Interviewer: The target is a STAS/SEC14 domain-containing protein from Sphingomonadales, and the binder is a 63-residue minibinder. Here are the two starting sequences.
Target: MFEITVDHERRLLRIVMHGFWDTEIMTAYSKAVREKLGELQRTVGCGYILINMVDYPIQSKEVAEGHAANLRIVKGRGEARVALVMQSALSKLQAARVAFDTGHSTFHSEAEALAWLFPEPRPPE
Starting binder: SEEEEEEEKEENDEELYELWDIGAEESDEVENEILAIMRVADKNEKDVEAVAEALEKVKEVLQ

Predicted structure:
Amino acid sequence: MFEITVDHERRLLRIVMHGFWDTEIMTAYSKAVREKLGELQRTVGCGYILINMVDYPIQSKEVAEGHAANLRIVKGRGEARVALVMQSALSKLQAARVAFDTGHSTFHSEAEALAWLFPEPRPPE
Amino acid sequence: SEEEEEEEKEENDEELYELWDIGAEESDEVENEILAIMRVADKNEKDVEAVAEALEKVKEVLQ
């Protein structure tokens, strides 16, 4: 299953994925992501995408190819920086296959991913 | 020694993923069988023996 959150202030699309997916869930996810990304792009623009895969086990090849297709469209249109959060070696290998041409970065925690996406924590004084 | 153990585990993880890719091209049934094995290994990812056992099981599936 998945959850998608739009953060207009940070121009961030936050995605959480979990469980075993079939093609029906993959199709629903692709539609939902496209809708939320479009909403953000029409308002403040989408500069950043965070995908939390900590509880997302290895998926079938067909599901993984669907993710690869989605990410190619995002990078082909765009300038969004993509941060992936995962904690197992096999998940990292899956991500490398799915996102090999996207310039993404992988992190062990959301905190590390957010620090990479938003590197200027200090206010101007 | 910790570094050697982590390198062996990484090599086994990579081999396991490569064998899954081969099995996925043979049939959906082979893919699903290997995927179930990999998911068990993934849940026990800190257990070096679990990954080695998964690798042996996948090789048997592909024979």
How does the starting design sit on the target?

Designer: Structures and outcomes here are all computed; no binding has been measured. In the model, the binder lays its first two helices, and the loop after the second, against two parts of the target: the loop residues F20, P57 to S60, Q87 and S88, and helix residues including K61 and the stretch from A89 to V98.

On the binder's helix 1, D13 packs on the target's L90, E14 on L93, and Y17 on L93, Q94 and R97. W20 covers I58, Q59, S60 and K61, while D21 forms salt bridges with K61 and R97. On helix 2, E31 hydrogen-bonds to the backbone of K61, L35 packs on I58, Q59 and S60, M38 on I58, and R39 on F20 while also hydrogen-bonding to the backbone of I58. D42 hydrogen-bonds to S88 and packs on L90. In the loop, E45 packs on S88 and hydrogen-bonds to the backbone of A89.

Interviewer: Rank the mutant W20Y plus D42Q against the best design so far, which is the starting design. Which binds the target more strongly?

Designer: W20 covers the target's I58 to K61 patch, and D42 holds S88 and leans on L90. The reference is predicted to bind more strongly, so neither change is kept. The new contacts can't be read reliably, and with two changes made together, neither can be blamed.

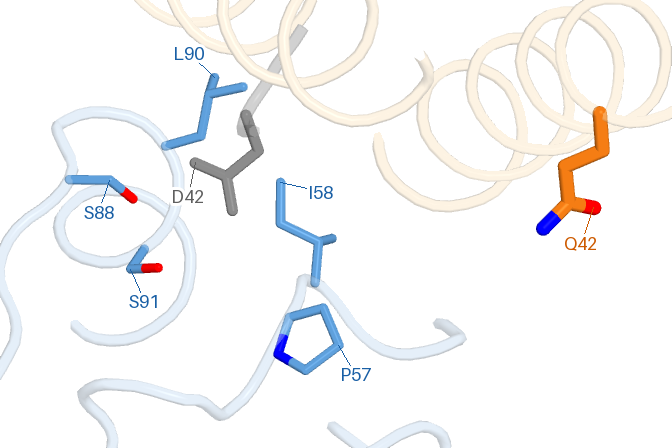
D42Q, from the mutant W20Y plus D42Q, laid onto the earlier design's pose, with the old side chain gray, the new one orange and the target's P57, I58, S88, L90 and S91 blue. Dashes in these pictures mark polar contacts in a single prediction; the text follows the consensus of the predictions, so the two can differ.

Interviewer: Could I trouble you to assess whether E31L plus L35F makes a better or a worse binder?

Designer: Both sit on helix 2. E31 hydrogen-bonds to the backbone of the target's K61, and L35 packs on I58, Q59 and S60. A worse binder, by prediction, and the starting design stays the best. The model gives no dependable contacts for either new residue. Leucine's side chain can't replace E31's hydrogen bond, which may matter, but the pair leaves L35F's share unknown.

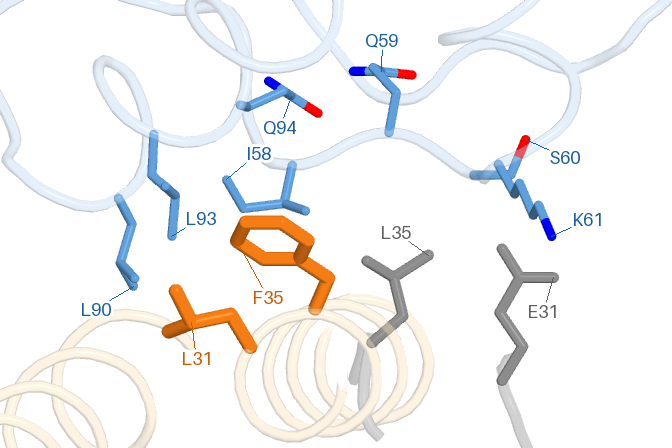
E31L and L35F near the target's I58, Q59, S60, K61, L90, L93 and Q94.

Interviewer: Now W20Y alone. Would you expect it to loosen the hold on the target?

Designer: W20 is the broad aromatic side chain on helix 1 that packs on the target's I58, Q59, S60 and K61. Yes, the hold is predicted to loosen, so W20 stays. Y20's contacts are too uncertain to describe. Tyrosine is smaller than tryptophan, so in this setting it may cover less of the patch.

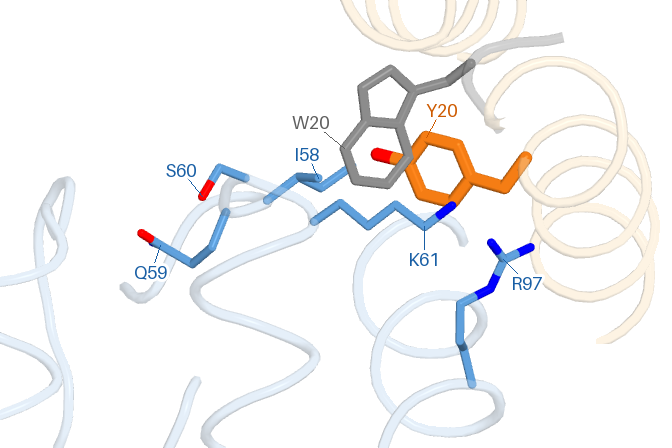
W20Y, laid onto the earlier design's pose, beside the target's I58, Q59, S60, K61 and R97.

Interviewer: Is the best design so far improved by D42L?

Designer: D42, on helix 2, hydrogen-bonds to the target's S88 and packs on L90. It appears not; binding is predicted to worsen, and D42 stays. The position of L42 isn't predicted clearly. Leucine might suit L90, but its side chain can't hydrogen-bond to S88, which is a likely reason for the loss.

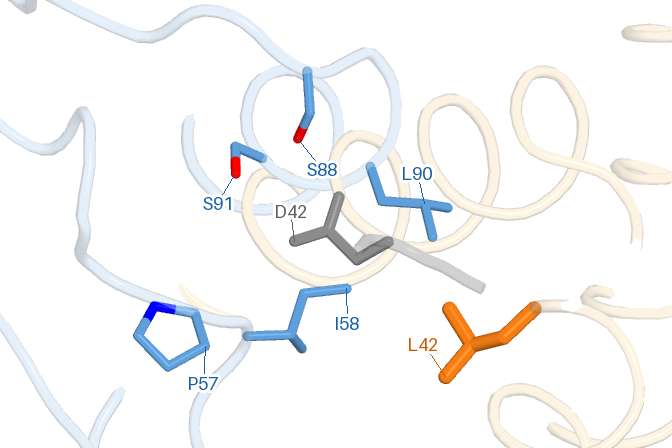
D42L, laid onto the earlier design's pose, with the target's P57, I58, S88, L90 and S91.

Interviewer: Does D42S plus V61A undermine what the best design so far already does well?

Designer: D42 has the S88 and L90 contacts just described. V61, on helix 3, has no steady contact with the target. Yes, the prediction is that the pair undermines it, and both changes are dropped. Neither replacement gives contacts worth trusting. Serine is polar but shorter than aspartate, so it may reach S88 less well, though V61A can't be ruled out as a contributor.

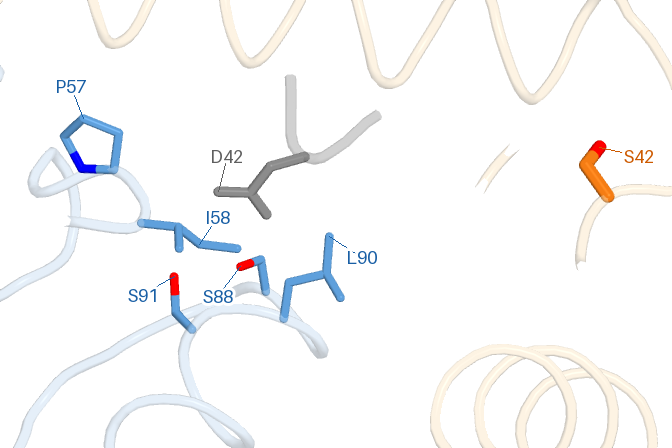
D42S, from the mutant D42S plus V61A, laid onto the earlier design's pose near the target's P57, I58, S88, L90 and S91.

Interviewer: Rank E14L against the best design so far. Which binds more strongly?

Designer: E14 is on helix 1, where it packs on the target's L93. Neither; the two are predicted to be about equivalent, so E14 stays. L14's own contacts remain unclear. Swapping a charged side chain for a greasy one beside a leucine sounds attractive, yet the model shows no gain, and the contacts don't say why.

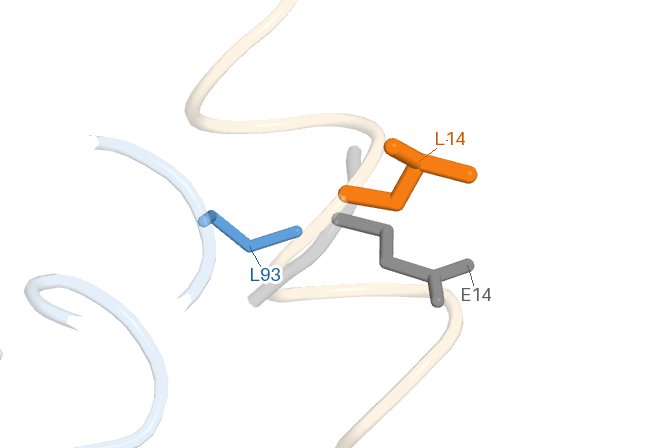
E14L beside the target's L93.

Interviewer: Could you assess whether E14F, at the same position, gives a better or a worse binder?

Designer: The starting point is again E14 packing on the target's L93. A better binder, according to the prediction, and E14F is carried forward. F14 itself only grazes L93. Elsewhere, the binder's M38 gains packing on L90, while W20 gives up S60. Phenylalanine is larger than leucine and aromatic, which may help, but these contacts alone don't account for the improvement.

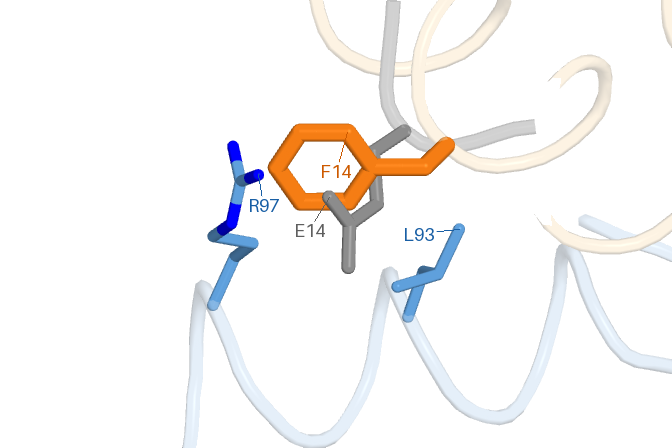
E14F near the target's L93 and R97.

Interviewer: With F14 in place, would you expect E45L to loosen the hold?

Designer: E45 lies in the loop after helix 2. It packs on the target's S88 and hydrogen-bonds to the backbone of A89. Yes, and by a wide margin: the mutant is predicted to bind far worse, so E45 stays. L45 can't be placed with confidence. A leucine side chain can't form the hydrogen bond that glutamate makes to A89, and that is probably costly here.

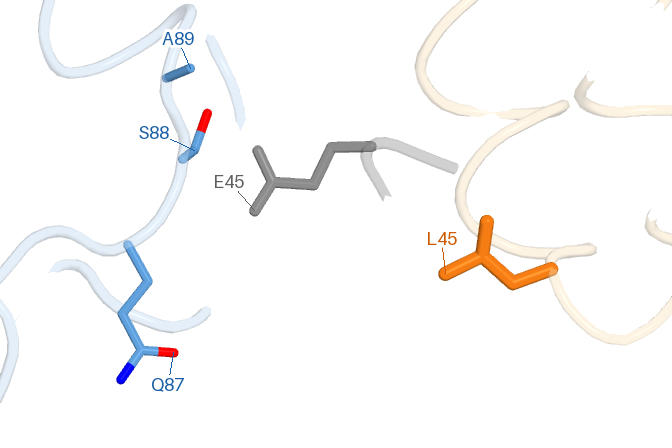
E45L, laid onto the earlier design's pose, with the target's Q87, S88 and A89.

Interviewer: Is the best design so far improved by D21E?

Designer: D21, on helix 1, now forms a salt bridge with the target's R97. It appears so; the mutant is predicted to bind better, and D21E joins E14F. E21 keeps the salt bridge with R97, and the binder's W20 regains its packing on S60. Glutamate has the same charge as aspartate on a longer side chain, which may let it meet R97 more comfortably.

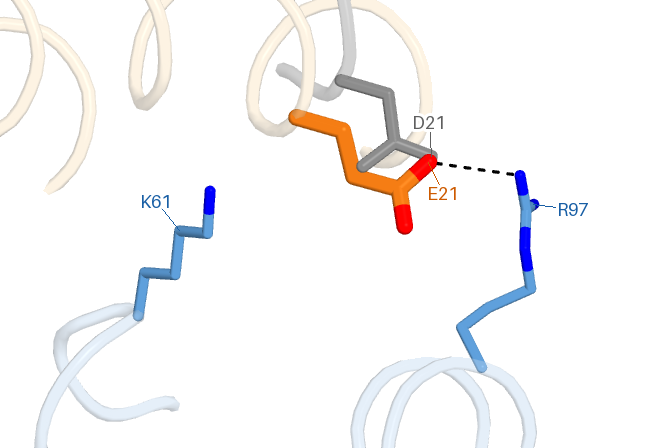
D21E with the target's K61 and R97.

Interviewer: Does Y17W undermine what the best design so far already does well?

Designer: Y17 sits mid-interface on helix 1, packing on the target's I58, L93, Q94 and R97. Yes, the prediction is that it undermines it, so Y17 stays. W17 keeps I58, L93 and Q94 but loses R97. Around it, M38 lets go of I58, and D42 loses a hydrogen bond to the backbone of I58. Tryptophan is bulkier than tyrosine, and the extra size probably disturbs this crowded spot.

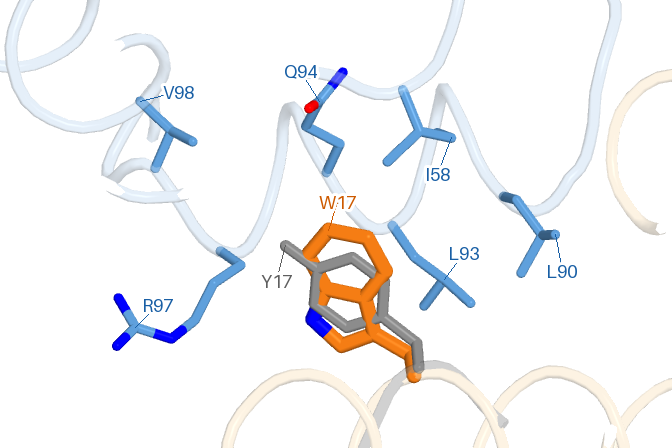
Y17W among the target's I58, L90, L93, Q94, R97 and V98.

Interviewer: Rank L35M against the best design so far. Which holds the target more strongly?

Designer: L35, on helix 2, packs on the target's I58, Q59 and S60. The reference is predicted to bind more strongly, and L35 remains. M35 reaches F20 and keeps I58 and Q59, but S60 is lost. The binder's R39 also loses its hydrogen bond to the backbone of I58, and D42 its packing on L90. Methionine is longer and more flexible than leucine, so it may unsettle its neighbors.

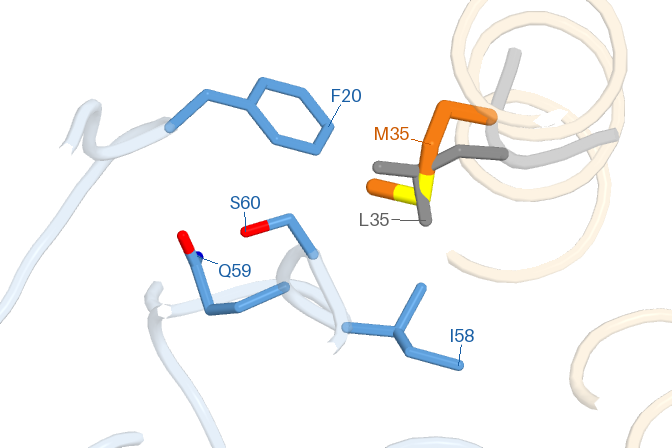
L35M with the target's F20, I58, Q59 and S60.

Interviewer: Could you judge whether D42I makes a better or a worse binder?

Designer: In this design D42 hydrogen-bonds both to S88 and to the backbone of I58 on the target, and packs on L90. A worse binder, the model suggests, so D42 is kept. I42's contacts can't be resolved. Like leucine, isoleucine has no polar group in its side chain to replace those hydrogen bonds, which likely explains the loss.

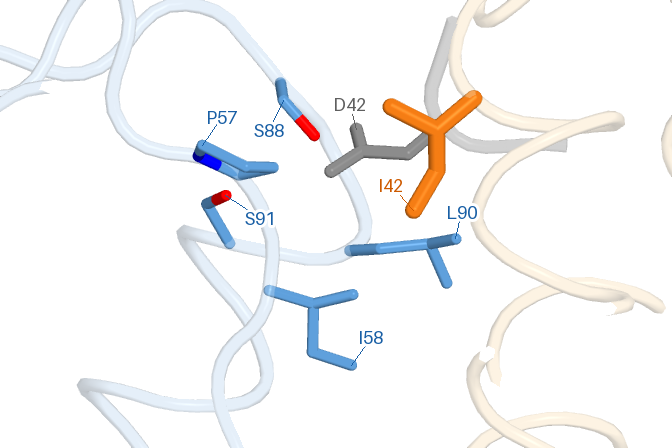
D42I, laid onto the earlier design's pose, near the target's P57, I58, S88, L90 and S91.

Interviewer: Would you expect E18T plus D42Q to loosen the hold?

Designer: E18, on helix 1, only brushes the target's R97, while D42 has the contacts just listed. No, the pair is predicted to tighten it, and both changes are carried forward. T18 still only brushes R97. Q42 packs on P57, I58 and S88, and hydrogen-bonds to S88, S91 and the backbone of I58. The binder's E45 gains a hydrogen bond to S88, while M38 loses L90. Glutamine is polar and longer than aspartate, which may explain its wider reach, but the pair doesn't show how much each change contributes.

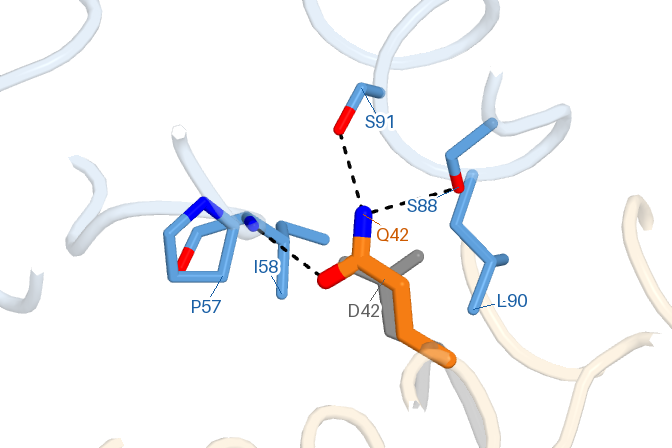
D42Q, from the mutant E18T plus D42Q, with the target's P57, I58, S88, L90 and S91.

Interviewer: Is the best design so far improved by A24G plus R39Q?

Designer: A24, on helix 1, lightly touches the target's K61. R39, on helix 2, packs on F20 and hydrogen-bonds to the backbone of I58. It appears not; binding is predicted to become far worse, and both original residues stay. Neither new residue has a contact that can be relied on. Glutamine is shorter than arginine and uncharged, so it may not do the same job, but A24G could share the blame.

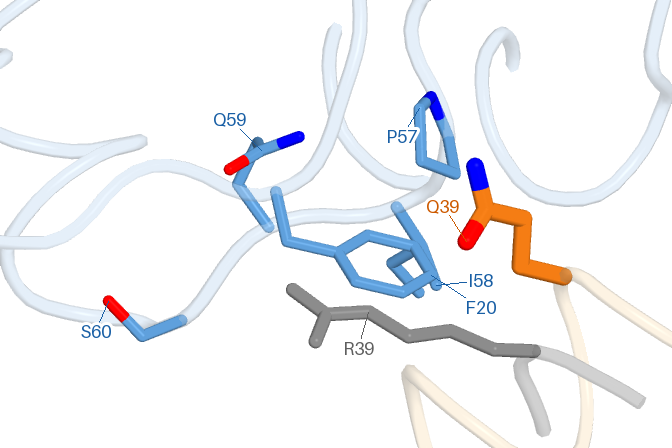
R39Q, from the mutant A24G plus R39Q, laid onto the earlier design's pose beside the target's F20, P57, I58, Q59 and S60.

Interviewer: Does Q42L undermine what the best design so far does well?

Designer: Q42 packs on the target's P57, I58 and S88, and hydrogen-bonds to S88, S91 and the backbone of I58. Yes, severely: the mutant is predicted to bind far worse, so Q42 stays. L42 packs on L90 instead, and M38 joins it there, while W20 loses S60. The added greasy contact apparently doesn't repay the lost hydrogen bonds.

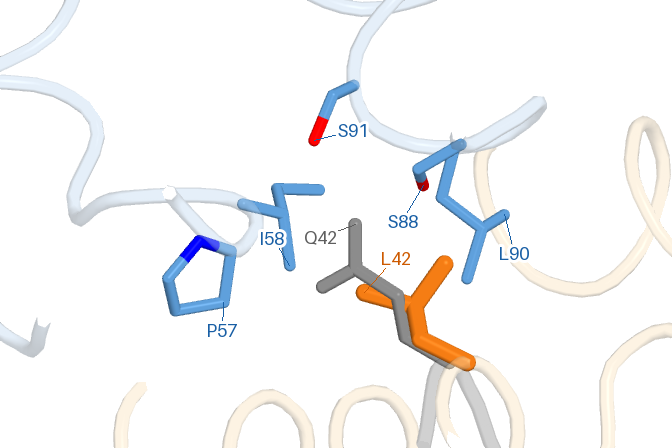
Q42L with the target's P57, I58, S88, L90 and S91.

Interviewer: W20Y again, now in the updated design. Rank it against the best design so far: which binds more strongly?

Designer: In this design W20 packs on the target's S60 and K61, a smaller patch than at the start. The variant is predicted to be stronger, and W20Y is carried forward. Y20 hydrogen-bonds to the backbone of K61, and M38 packs on L90 again. Tyrosine's hydroxyl offers a polar contact that may now outweigh tryptophan's extra surface. The same change was predicted to hurt the starting design, so its value seems to depend on its surroundings.

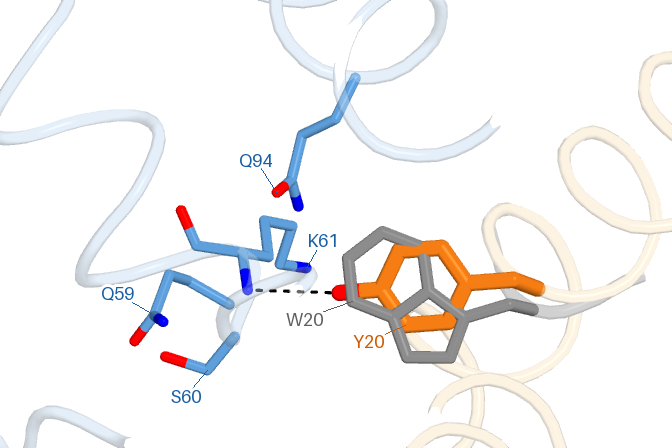
W20Y near the target's Q59, S60, K61 and Q94.

Interviewer: Could you assess whether T18E plus R39Y gives a better or a worse binder?

Designer: T18 now hydrogen-bonds to the target's R97, and R39 packs on F20. A far worse binder, by prediction, so T18 and R39 both stay. The model doesn't settle on contacts for either replacement. Tyrosine lacks arginine's positive charge, which may matter at position 39, but T18E changes at the same time and the two can't be separated.

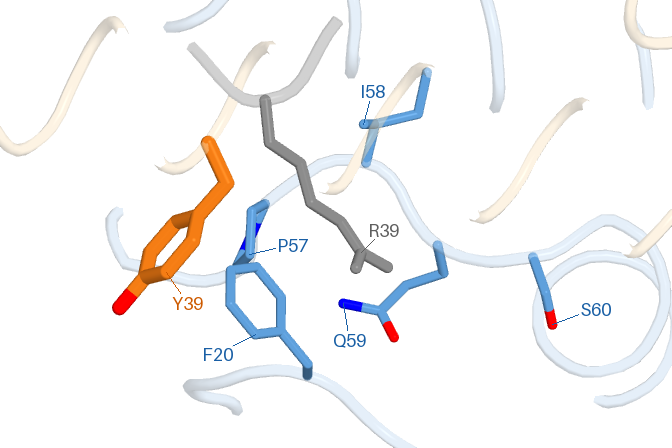
R39Y, from the mutant T18E plus R39Y, laid onto the earlier design's pose with the target's F20, P57, I58, Q59 and S60.

Interviewer: Which design finishes as the best, and what has it become?

Designer: It is the starting design with E14F, E18T, W20Y, D21E and D42Q, and it is predicted to bind far better than the start.
Final binder: SEEEEEEEKEENDFELYTLYEIGAEESDEVENEILAIMRVAQKNEKDVEAVAEALEKVKEVLQ

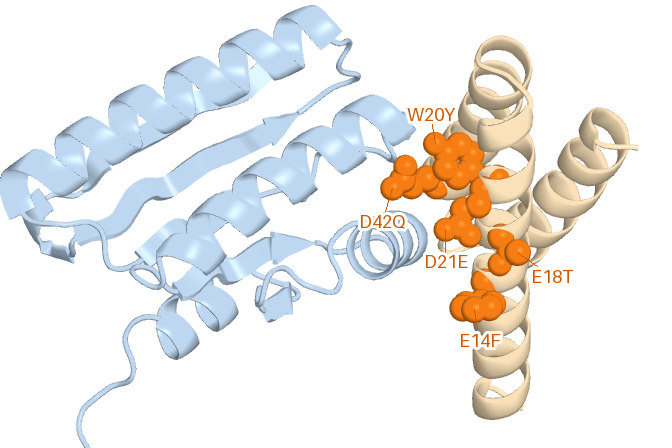
The whole final complex, with the target pale blue, the binder pale orange, and the side chains that differ from the start shown as orange spheres.

Interviewer: So what does this target want from a binder?

Designer: The predictions favor polar side chains around the target's S88. Binder position 42 wants one long enough to reach S88, S91 and the backbone of I58. Glutamine does this in the final design, while leucine and isoleucine are predicted to cost binding. Position 45 favors glutamate, which holds S88 and the backbone of A89; leucine there is predicted to be very costly.

Near the target's R97, a negative charge at position 21 looks useful, with glutamate preferred over aspartate. Position 17 favors tyrosine over the bulkier tryptophan. At position 14, phenylalanine is predicted to help where leucine changes nothing, for reasons the contacts leave open.

Against the target's I58 to S60 loop, position 35 favors leucine; methionine is predicted to be worse, and phenylalanine was tried only alongside E31L. Position 20 accepts an aromatic, but whether tryptophan or tyrosine is better depends on the rest of the interface.

Some lessons stay tentative. Keeping arginine at position 39, against F20, looks wise, since both mutants that replace it are predicted to be far worse, but each carries a second change. Keeping glutamate at 31 and threonine at 18 rests on paired changes too. The main thing to avoid is trading a hydrogen-bonding side chain at 42 or 45 for a greasy one, even with leucines close by on the target.